Substitutions in a nanobody against a bacterial TfoX N-terminal domain-containing protein

Target sequence: MAKVKLSYDQIAEKMVQKYEDVDHGKMMSSPALIHNNKVFAFYYGDSMVFKLGKDYDIKQHGEIKYEPLNPFKNKAPMLAWYVIGYDAVAQWDSLAEAAYKIMKEVFTADLKV

Starting nanobody, numbered sequentially along the chain: QVQLQESGGGLVQPGGSLRLSCAASGSIDGILDMGWYRQAPGKQREQVATIFSDGSTEYADSVKGRFTISRDNAKNTVYLQMNSLKPEDTAVYYCNAFVVIGGDELVNSWGQGTQVTVSS

This is the structural model for those sequences.
Amino acid sequence: MAKVKLSYDQIAEKMVQKYEDVDHGKMMSSPALIHNNKVFAFYYGDSMVFKLGKDYDIKQHGEIKYEPLNPFKNKAPMLAWYVIGYDAVAQWDSLAEAAYKIMKEVFTADLKV
Amino acid sequence: QVQLQESGGGLVQPGGSLRLSCAASGSIDGILDMGWYRQAPGKQREQVATIFSDGSTEYADSVKGRFTISRDNAKNTVYLQMNSLKPEDTAVYYCNAFVVIGGDELVNSWGQGTQVTVSS
């Protein structure tokens, strides 16, 4: 729906403007947010999807309905990825920030020997 | 770590057909979507066709009824059957995919492009 996509677009533009190392990305039909060629959030149907990690305490954002990303019918869900519907759109901004910071921290940790 | 390799481009007469292939290679745990963009000289890159993991498809209006996208999940390969080609289909065609690596990383990847030229 147009209002759902508009909400994604506003959040995505804010993220790209705020952080020099965040870019708009493209899945063929799904716009995404990228750090160092890796997606940390994207638009998916009537939802936004965030890479937060399988043990992420999502309750810090309030009581949010979520599902793991499950795009392959014969494979297990991707538990690190949280599908958050429009009913929680008020939390999409803070969830996008969290996903970005987690991805940035993982990248920094991988560089430490 | 993920490579997309296009093939099947070339020179064809108006009304002819070509079939493009794009094979994804590397340590890939899955592919969410794959598809094709094209860029003609002096123009912006535009979406042509996308196929999703559930088998659903999207097409640009300019190619509906003439182009068909399909995929072979066992080979991590997408195909674009291009029929009734017109001079305005002349462009470099790029494969694009969102792939899962390392079990939980989602990476956007682009191919190098393959030239399609429709000319008498």
């Amino acid at each position: 729906m147009a209002k759902v996509k508009l909400s994604y677009d506003q959040i995505a533009e804010k993220m790209v403007q705020k952080y020099e190392d965040v870019d708009h990305g493209k899945m063929m039909s799904s716009p995404a947010l990228i750090h160092n060629n890796k997606v940390f959030a994207f638009y998916y149907g009537d939802s936004m999807v965030f890479k937060l990690g399988k043990d992420y305490d999502i309750k810090q954002h309030g009581e949010i309905k979520y599902e793991p990303l499950n795009p392959f019918k014969n494979k297990a869900p991707m538990l690190a990825w949280y599908v958050i519907g429009y009913d929680a759109v008020a939390q999409w901004d803070s969830l996008a920030e969290a996903a970005y910071k987690i991805m940035k921290e993982v990248f920094t940790a991988d560089l430490k020997v | 770590q993920v490579q997309l390799q296009e093939s099947g481009g070339g020179l064809v007469q108006p009304g002819g057909s070509l079939r493009l292939s794009c094979a994804a290679s590397g340590s890939i745990d899955g592919i969410l979507d794959m598809g094709w963009y094209r860029q003609a000289p002096g123009k912006q890159r535009e979406q042509v066709a996308t196929i999703f993991s559930d088998g659903s498809t999207e097409y640009a209006d300019s190619v509906k009824g003439r182009f068909t996208i399909s995929r072979d999940n066992a080979k991590n390969t997408v195909y674009l059957q291009m029929n009734s080609l017109k001079p305005e289909d002349t462009a470099v065609y790029y494969c694009n995919a969102f792939v899962v690596i390392g079990g939980d990383e989602l990476v956007n990847s682009w191919g190098q492009g393959t030239q399609v030229t429709v000319s008498s």

The structures and binding outcomes described here all come from computed models, and none has been measured.

1. What does Ile28→Asn/Gly30→Ile do in the nanobody's CDR1? Ile28 has no steady target contact, and Gly30 only grazes the target's Phe72 and Lys75. The pair is predicted to impair binding, so the starting design remains the current lead. No reliable binding arrangement emerges, and neither substitution can be blamed alone.

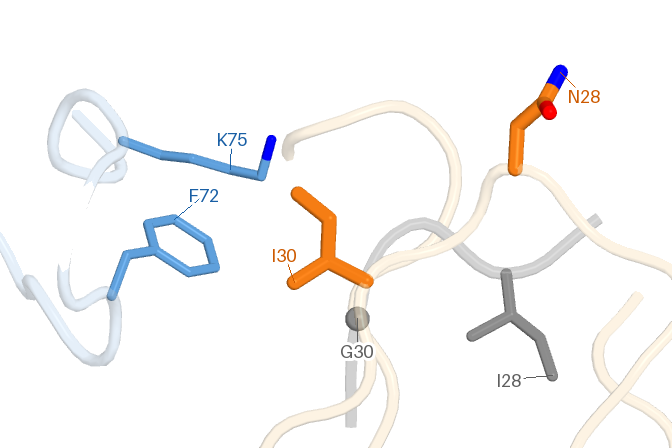
Ile28→Asn/Gly30→Ile near target Phe72 and Lys75, with old side chains in gray, new ones in orange and target residues in blue. Here and below, any dashes link polar atoms that lie close in one sampled model; the text counts only contacts that most of the models share.

2. How does Gly30→Trp fare, at the same glycine beside target Phe72 and Lys75? Predicted binding is weaker, and the substitution is dropped. The model cannot place the nanobody with confidence. The loop may need glycine's flexibility, or may lack room for a large side chain.

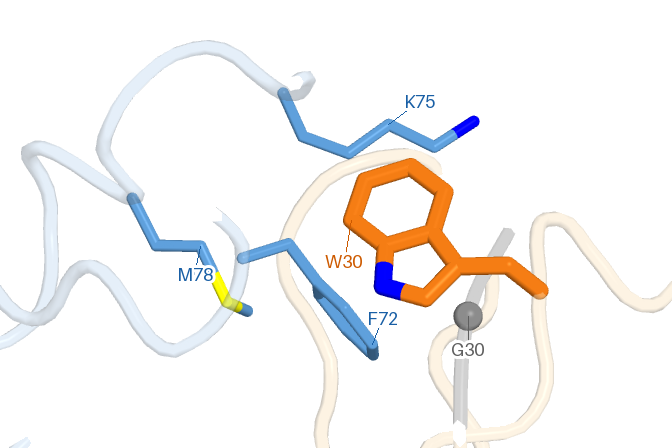
Gly30→Trp with target Phe72, Lys75 and Met78.

3. What follows from Leu32→Val, where the CDR1 leucine rests against target Met27, Pro71 and Phe72? It is predicted to be tolerated, without displacing the current lead. The shorter valine keeps Pro71 and Phe72 but loses Met27. Among other small rearrangements, the nanobody's Phe98 gains target Phe42, which may offset the loss.

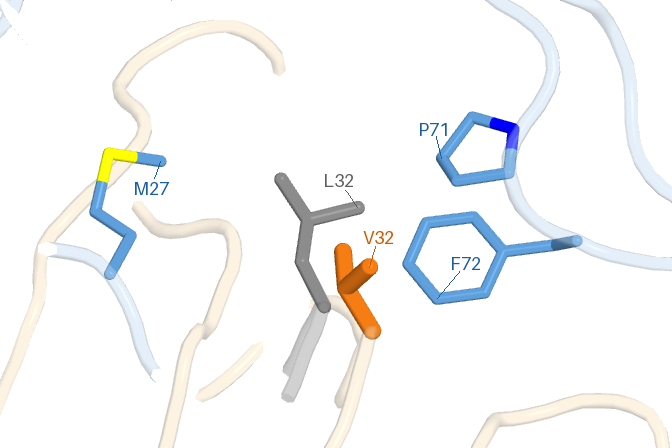
Leu32→Val with target Met27, Pro71 and Phe72.

4. What is the effect of Leu106→Tyr in CDR3? The leucine nestles among target Val39, Phe42 and Trp81, and its backbone hydrogen-bonds to that of Val39. The substitution is predicted to be severely damaging and is discarded. No dependable complex is modelled, perhaps because a rigid ring with a polar tip fits this hydrophobic pocket poorly.

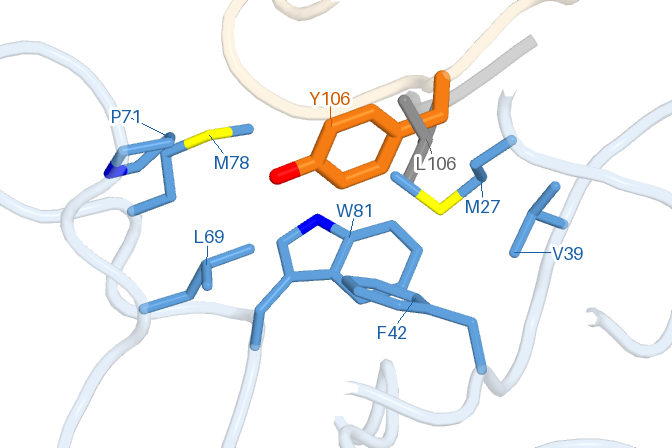
Leu106→Tyr with target Val39, Phe42, Trp81 and their neighbors.

5. What happens with Asp33→Glu, where the CDR1 aspartate lies against target Met28? This is predicted to improve binding, and it becomes the current lead. Glu33 hydrogen-bonds to target Ser30, probably because its extra methylene brings the carboxylate within reach. The nanobody's Leu32 trades target Met27 for Phe42, while its Gln47 and Phe98 gain target Met28 and Ser30, respectively.

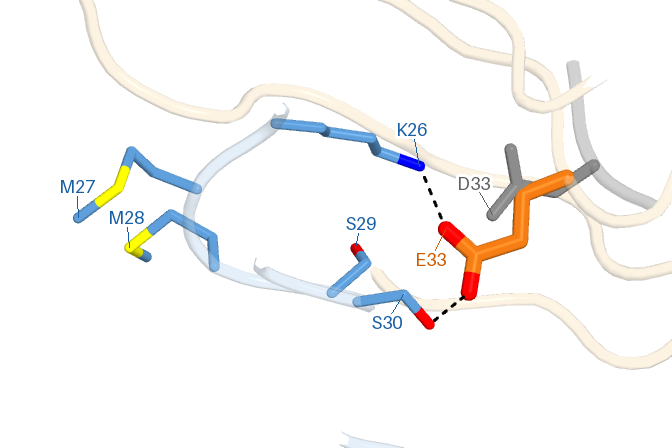
Asp33→Glu with the target stretch from Lys26 to Ser30.

6. How does CDR3 respond to Phe98→His/Asp104→Val? Phe98 touches target Ser30 and Phe42, and Asp104 uses its backbone to hydrogen-bond with target Lys51 and Trp81. Predicted binding is much weaker, and the pair is set aside. The nanobody's placement becomes uncertain. A more polar ring at 98 or the loss of charge at 104 could be responsible.

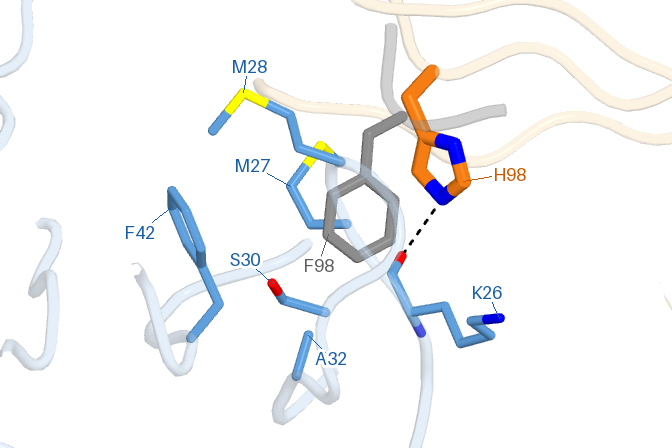
Phe98→His with target Met27, Ser30, Phe42 and nearby residues.

7. What does Leu106→Trp do at the leucine held by target Val39, Phe42 and Trp81? It is expected to reduce affinity sharply, so leucine stays. As with tyrosine, no trustworthy binding mode appears, suggesting that the pocket cannot accommodate a bulky aromatic ring.

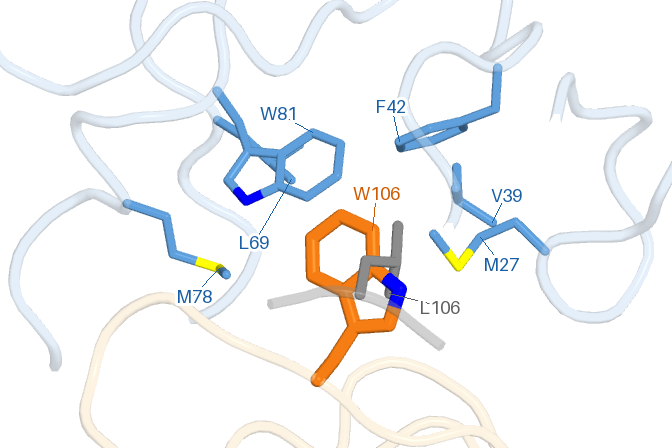
Leu106→Trp with target Val39, Phe42, Leu69 and Trp81.

8. What comes of Phe52→Leu/Asn108→Tyr? Phe52 in CDR2 leans on target Ser29, and Asn108 in CDR3 hydrogen-bonds to the backbone of target Lys26. The pair is expected to enhance affinity greatly, and both substitutions enter the current lead. Leu52 retains Ser29. Tyr108 keeps the Lys26 bond, spreads over target Gly25, Lys26, Met27 and Ile34, and forms a backbone-to-backbone hydrogen bond with target Asn37. The nanobody's Glu33 also gains contact with target Met27 and the Ser29 backbone. Surface buried by the tyrosine ring is a plausible explanation, although this step does not separate the two substitutions.

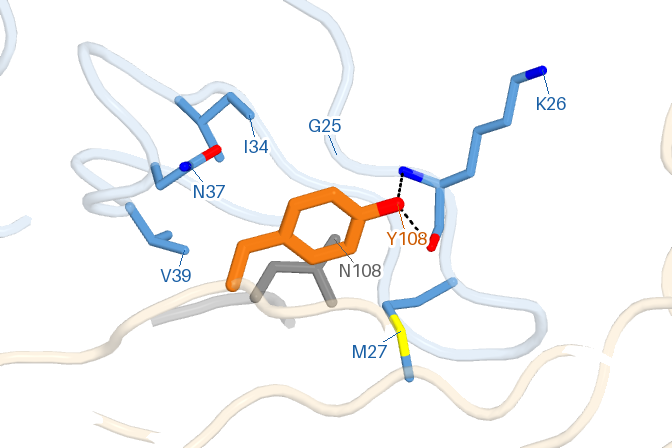
Asn108→Tyr with target Gly25, Lys26, Met27, Ile34 and Asn37.

9. What about Val100→Ile, where the CDR3 valine meets target Phe72 and Met78? Predicted binding is weaker, and valine is retained. Isoleucine touches the same residues, while the nanobody's Tyr37 loses contact with target Lys26. The added carbon finds no new partner and may nudge the nanobody out of position.

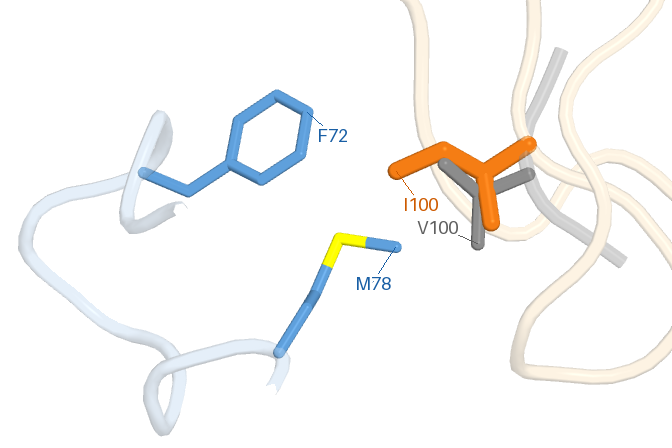
Val100→Ile with target Phe72 and Met78.

10. How does Ile31→Lys play out, at a CDR1 residue that only brushes target Phe72? It is predicted to impair binding greatly and is not kept. Lysine's contact is just as faint, but elsewhere the nanobody's Tyr37 and Asn96 lose their contacts with target Lys26, and its Leu32 moves from target Tyr44 to Phe72. Isoleucine may support the loop's shape in a way that a charged side chain cannot.

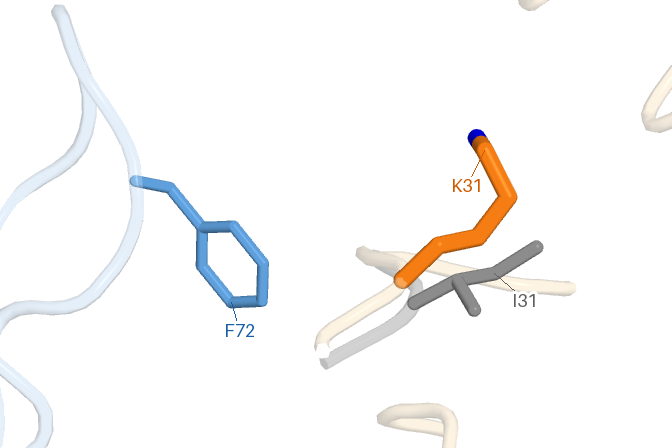
Ile31→Lys with target Phe72.

11. What does Tyr59→Ile do in CDR2, where the tyrosine has only glancing contact with target Met28? Predicted binding is essentially unchanged, and the current lead stands. Isoleucine is equally peripheral, so this side chain probably contributes little to the interface.

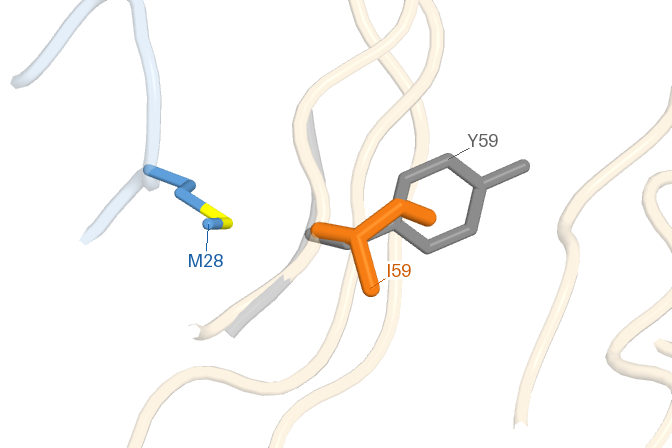
Tyr59→Ile with target Met28.

12. What results from Ala97→Ile, at a CDR3 alanine that skims target Met27? The substitution is predicted to be highly damaging, and alanine stays. Isoleucine makes no closer contact. Among the shifts around it, the nanobody's Asn96 loses its hydrogen bond to the target's Lys26 backbone, and its Phe98 loses target Ala32. Extra bulk may distort the base of CDR3.

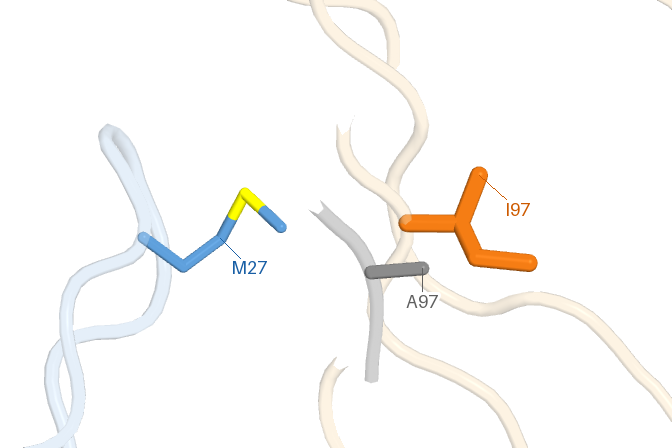
Ala97→Ile with target Met27.

13. How does Phe98→Leu fare, with the ring now lying against target Met27, Ser30, Ala32 and Val39? It is predicted to be advantageous and joins the current lead. Leucine keeps Met27 and Ser30 but gives up Ala32 and Val39. The contacts alone do not explain the gain, though a smaller hydrophobic side chain may sit more comfortably here.

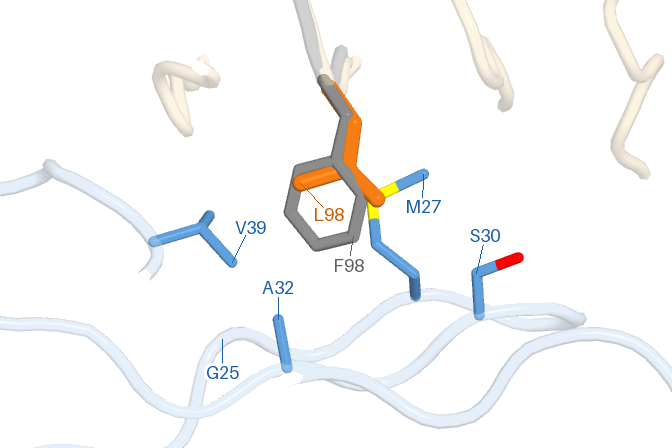
Phe98→Leu with target Met27, Ser30, Ala32 and Val39.

14. What is the effect of Leu98→Tyr/Asp104→Glu? Leu98 touches target Met27 and Ser30, while the backbone of Asp104 bonds to target Lys51 and Trp81. A large drop in affinity is expected, and neither substitution is carried forward. The model offers no credible placement. Tyrosine could crowd position 98, but a contribution from the longer acid at 104 cannot be excluded.

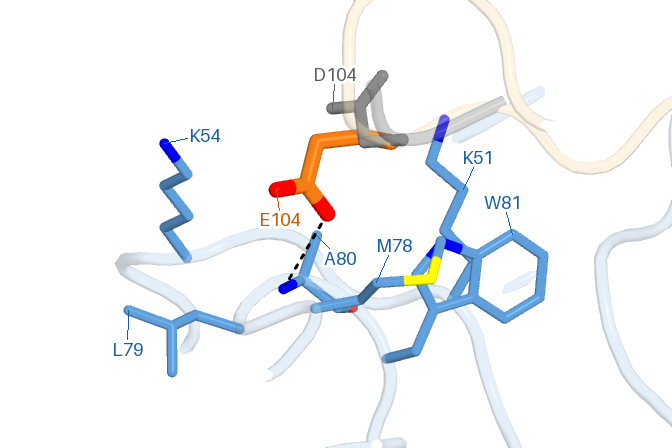
Asp104→Glu with target Lys51, Lys54, Met78 and Trp81.

15. What happens with Asp104→Pro/Val107→Ile? Asp104 makes those backbone bonds to target Lys51 and Trp81, and Val107 scarcely reaches target Asn37. The pair is predicted to be tolerated, leaving the current lead as it is. Pro104 keeps the Trp81 bond but loses Lys51, while Ile107 gains contact with target Lys38. These effects may cancel, and an acid at 104 appears dispensable, at least in this pairing.

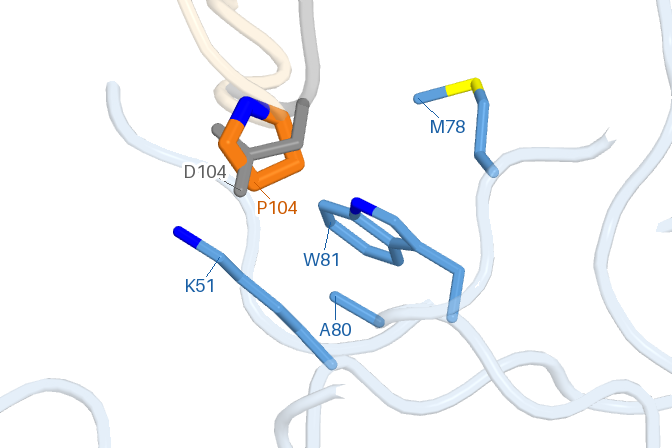
Asp104→Pro with target Lys51, Met78, Ala80 and Trp81.

16. What does the reversal Glu33→Asp do in the present design? Glu33 lies against target Met27 and Ser29, and hydrogen-bonds to the Ser30 side chain and the backbone of Met28, Ser29 and Ser30. Predicted binding is far weaker, so glutamate remains. Aspartate touches Met28 and keeps only the Ser29 backbone bond, and the nanobody's Gln47 and Thr50 lose target Met28. Since the charge is the same, reach is the likely difference.

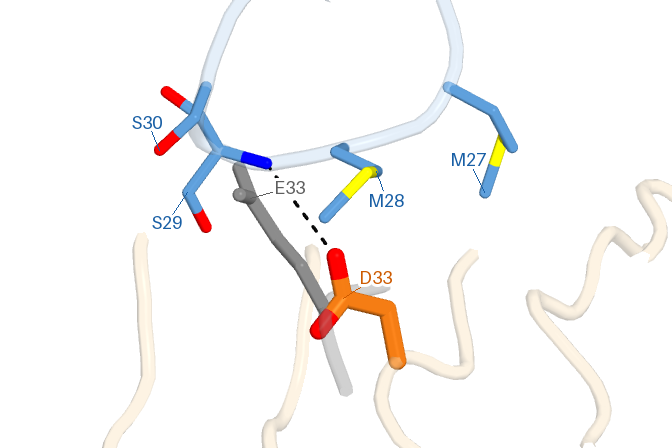
Glu33→Asp with target Met27, Met28, Ser29 and Ser30.

17. How about Thr50→Ile/Val107→Asn? Thr50 in CDR2 rests on target Met28, and Val107 is only marginally in touch with target Asn37. Together they are predicted to impair binding severely, and both are dropped. Ile50 keeps Met28 and Asn107 bonds to the Asn37 backbone, but the nanobody's Leu52 and Glu58 lose target Ser29 and Met28, respectively. Isoleucine may push CDR2 away from this loop, though its role is not isolated.

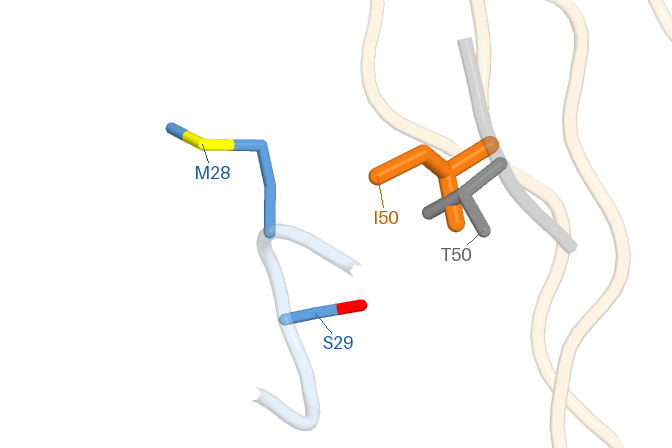
Thr50→Ile with target Met28 and Ser29.

18. What follows from Leu106→Ile/Tyr108→His? Leu106 occupies the target's Val39, Phe42 and Trp81 pocket, and Tyr108 covers target Gly25, Lys26, Met27 and Ile34. The pair is expected to reduce affinity greatly and is not adopted. The nanobody shifts on the target, and Ile106 trades Phe42 for Met27 and Met78. His108 preserves the hydrogen bonds to target Lys26 and Asn37 but loses tyrosine's packing. Those bonds seem insufficient by themselves, although either substitution could drive the decline.

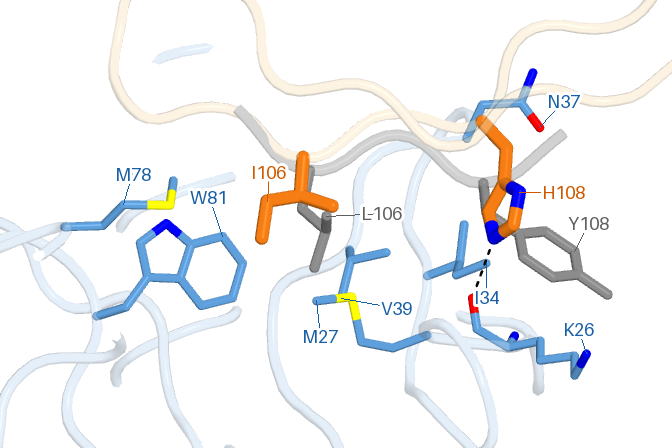
Leu106→Ile/Tyr108→His with target Lys26, Met27, Ile34, Asn37, Val39 and Trp81.

19. What does Leu106→Phe do, where leucine contacts target Val39, Phe42 and Trp81 and pairs with the Val39 backbone? Predicted binding is much weaker, and leucine stays. The nanobody settles differently, with Phe106 against target Met27, Leu69, Met78 and Trp81, and without the Val39 bond or the Phe42 contact. Phenylalanine is nonpolar, so size and shape are the likeliest common problem for all the aromatic residues tried here.

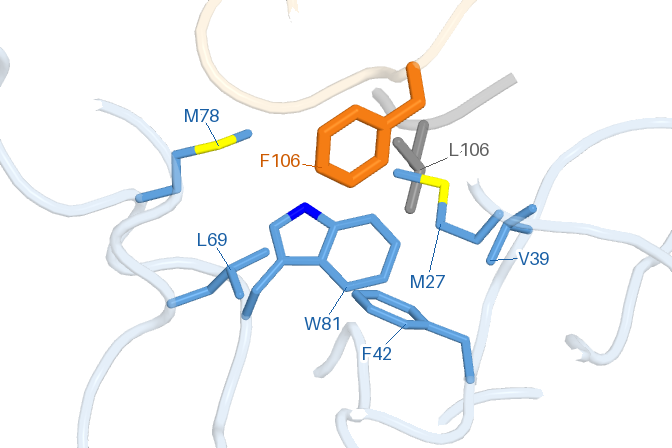
Leu106→Phe with target Met27, Val39, Phe42, Leu69, Met78 and Trp81.

The best design overall is the one reached at step 13, carrying Asp33→Glu/Phe52→Leu/Phe98→Leu/Asn108→Tyr. Its interface is modelled with confidence, and its predicted binding is far stronger than that of the starting nanobody.

Final sequence: QVQLQESGGGLVQPGGSLRLSCAASGSIDGILEMGWYRQAPGKQREQVATILSDGSTEYADSVKGRFTISRDNAKNTVYLQMNSLKPEDTAVYYCNALVVIGGDELVYSWGQGTQVTVSS

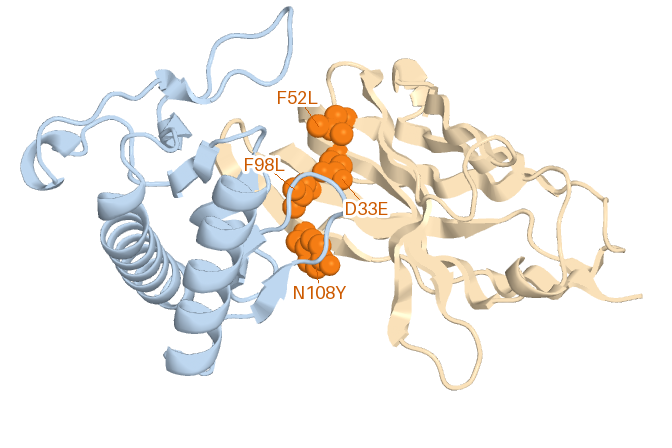
The whole final complex, with the target in pale blue, the nanobody in pale orange and the side chains that differ from the start as orange spheres.

What does this target want from a binder? The predictions favor a close grip on the target loop from Lys26 to Ser30. At nanobody position 33, that means glutamate, which is long enough to hydrogen-bond along the loop. The nanobody's Tyr37 and Asn96 add bonds to the loop's backbone, while its Gln47, Thr50 and Glu58 surround target Met28.

In CDR3, the predictions favor leucine at 106, seated among target Val39, Phe42 and Trp81 with its backbone paired to Val39. They also favor leucine over phenylalanine at 98, and valine over isoleucine at 100, against target Phe72 and Met78. Tyrosine at 108 offers both packing and hydrogen bonds, although its predicted benefit is seen only alongside Leu52. Nanobody positions 32 and 59 allow some variation, as do 104 and 107 when changed together.

The predictions argue against aromatic rings at 106, the shorter acid at 33, large replacements for Gly30 or Ala97, and lysine at 31. Those last three positions hardly contact the target, yet they may hold the binding loops in the shape it requires.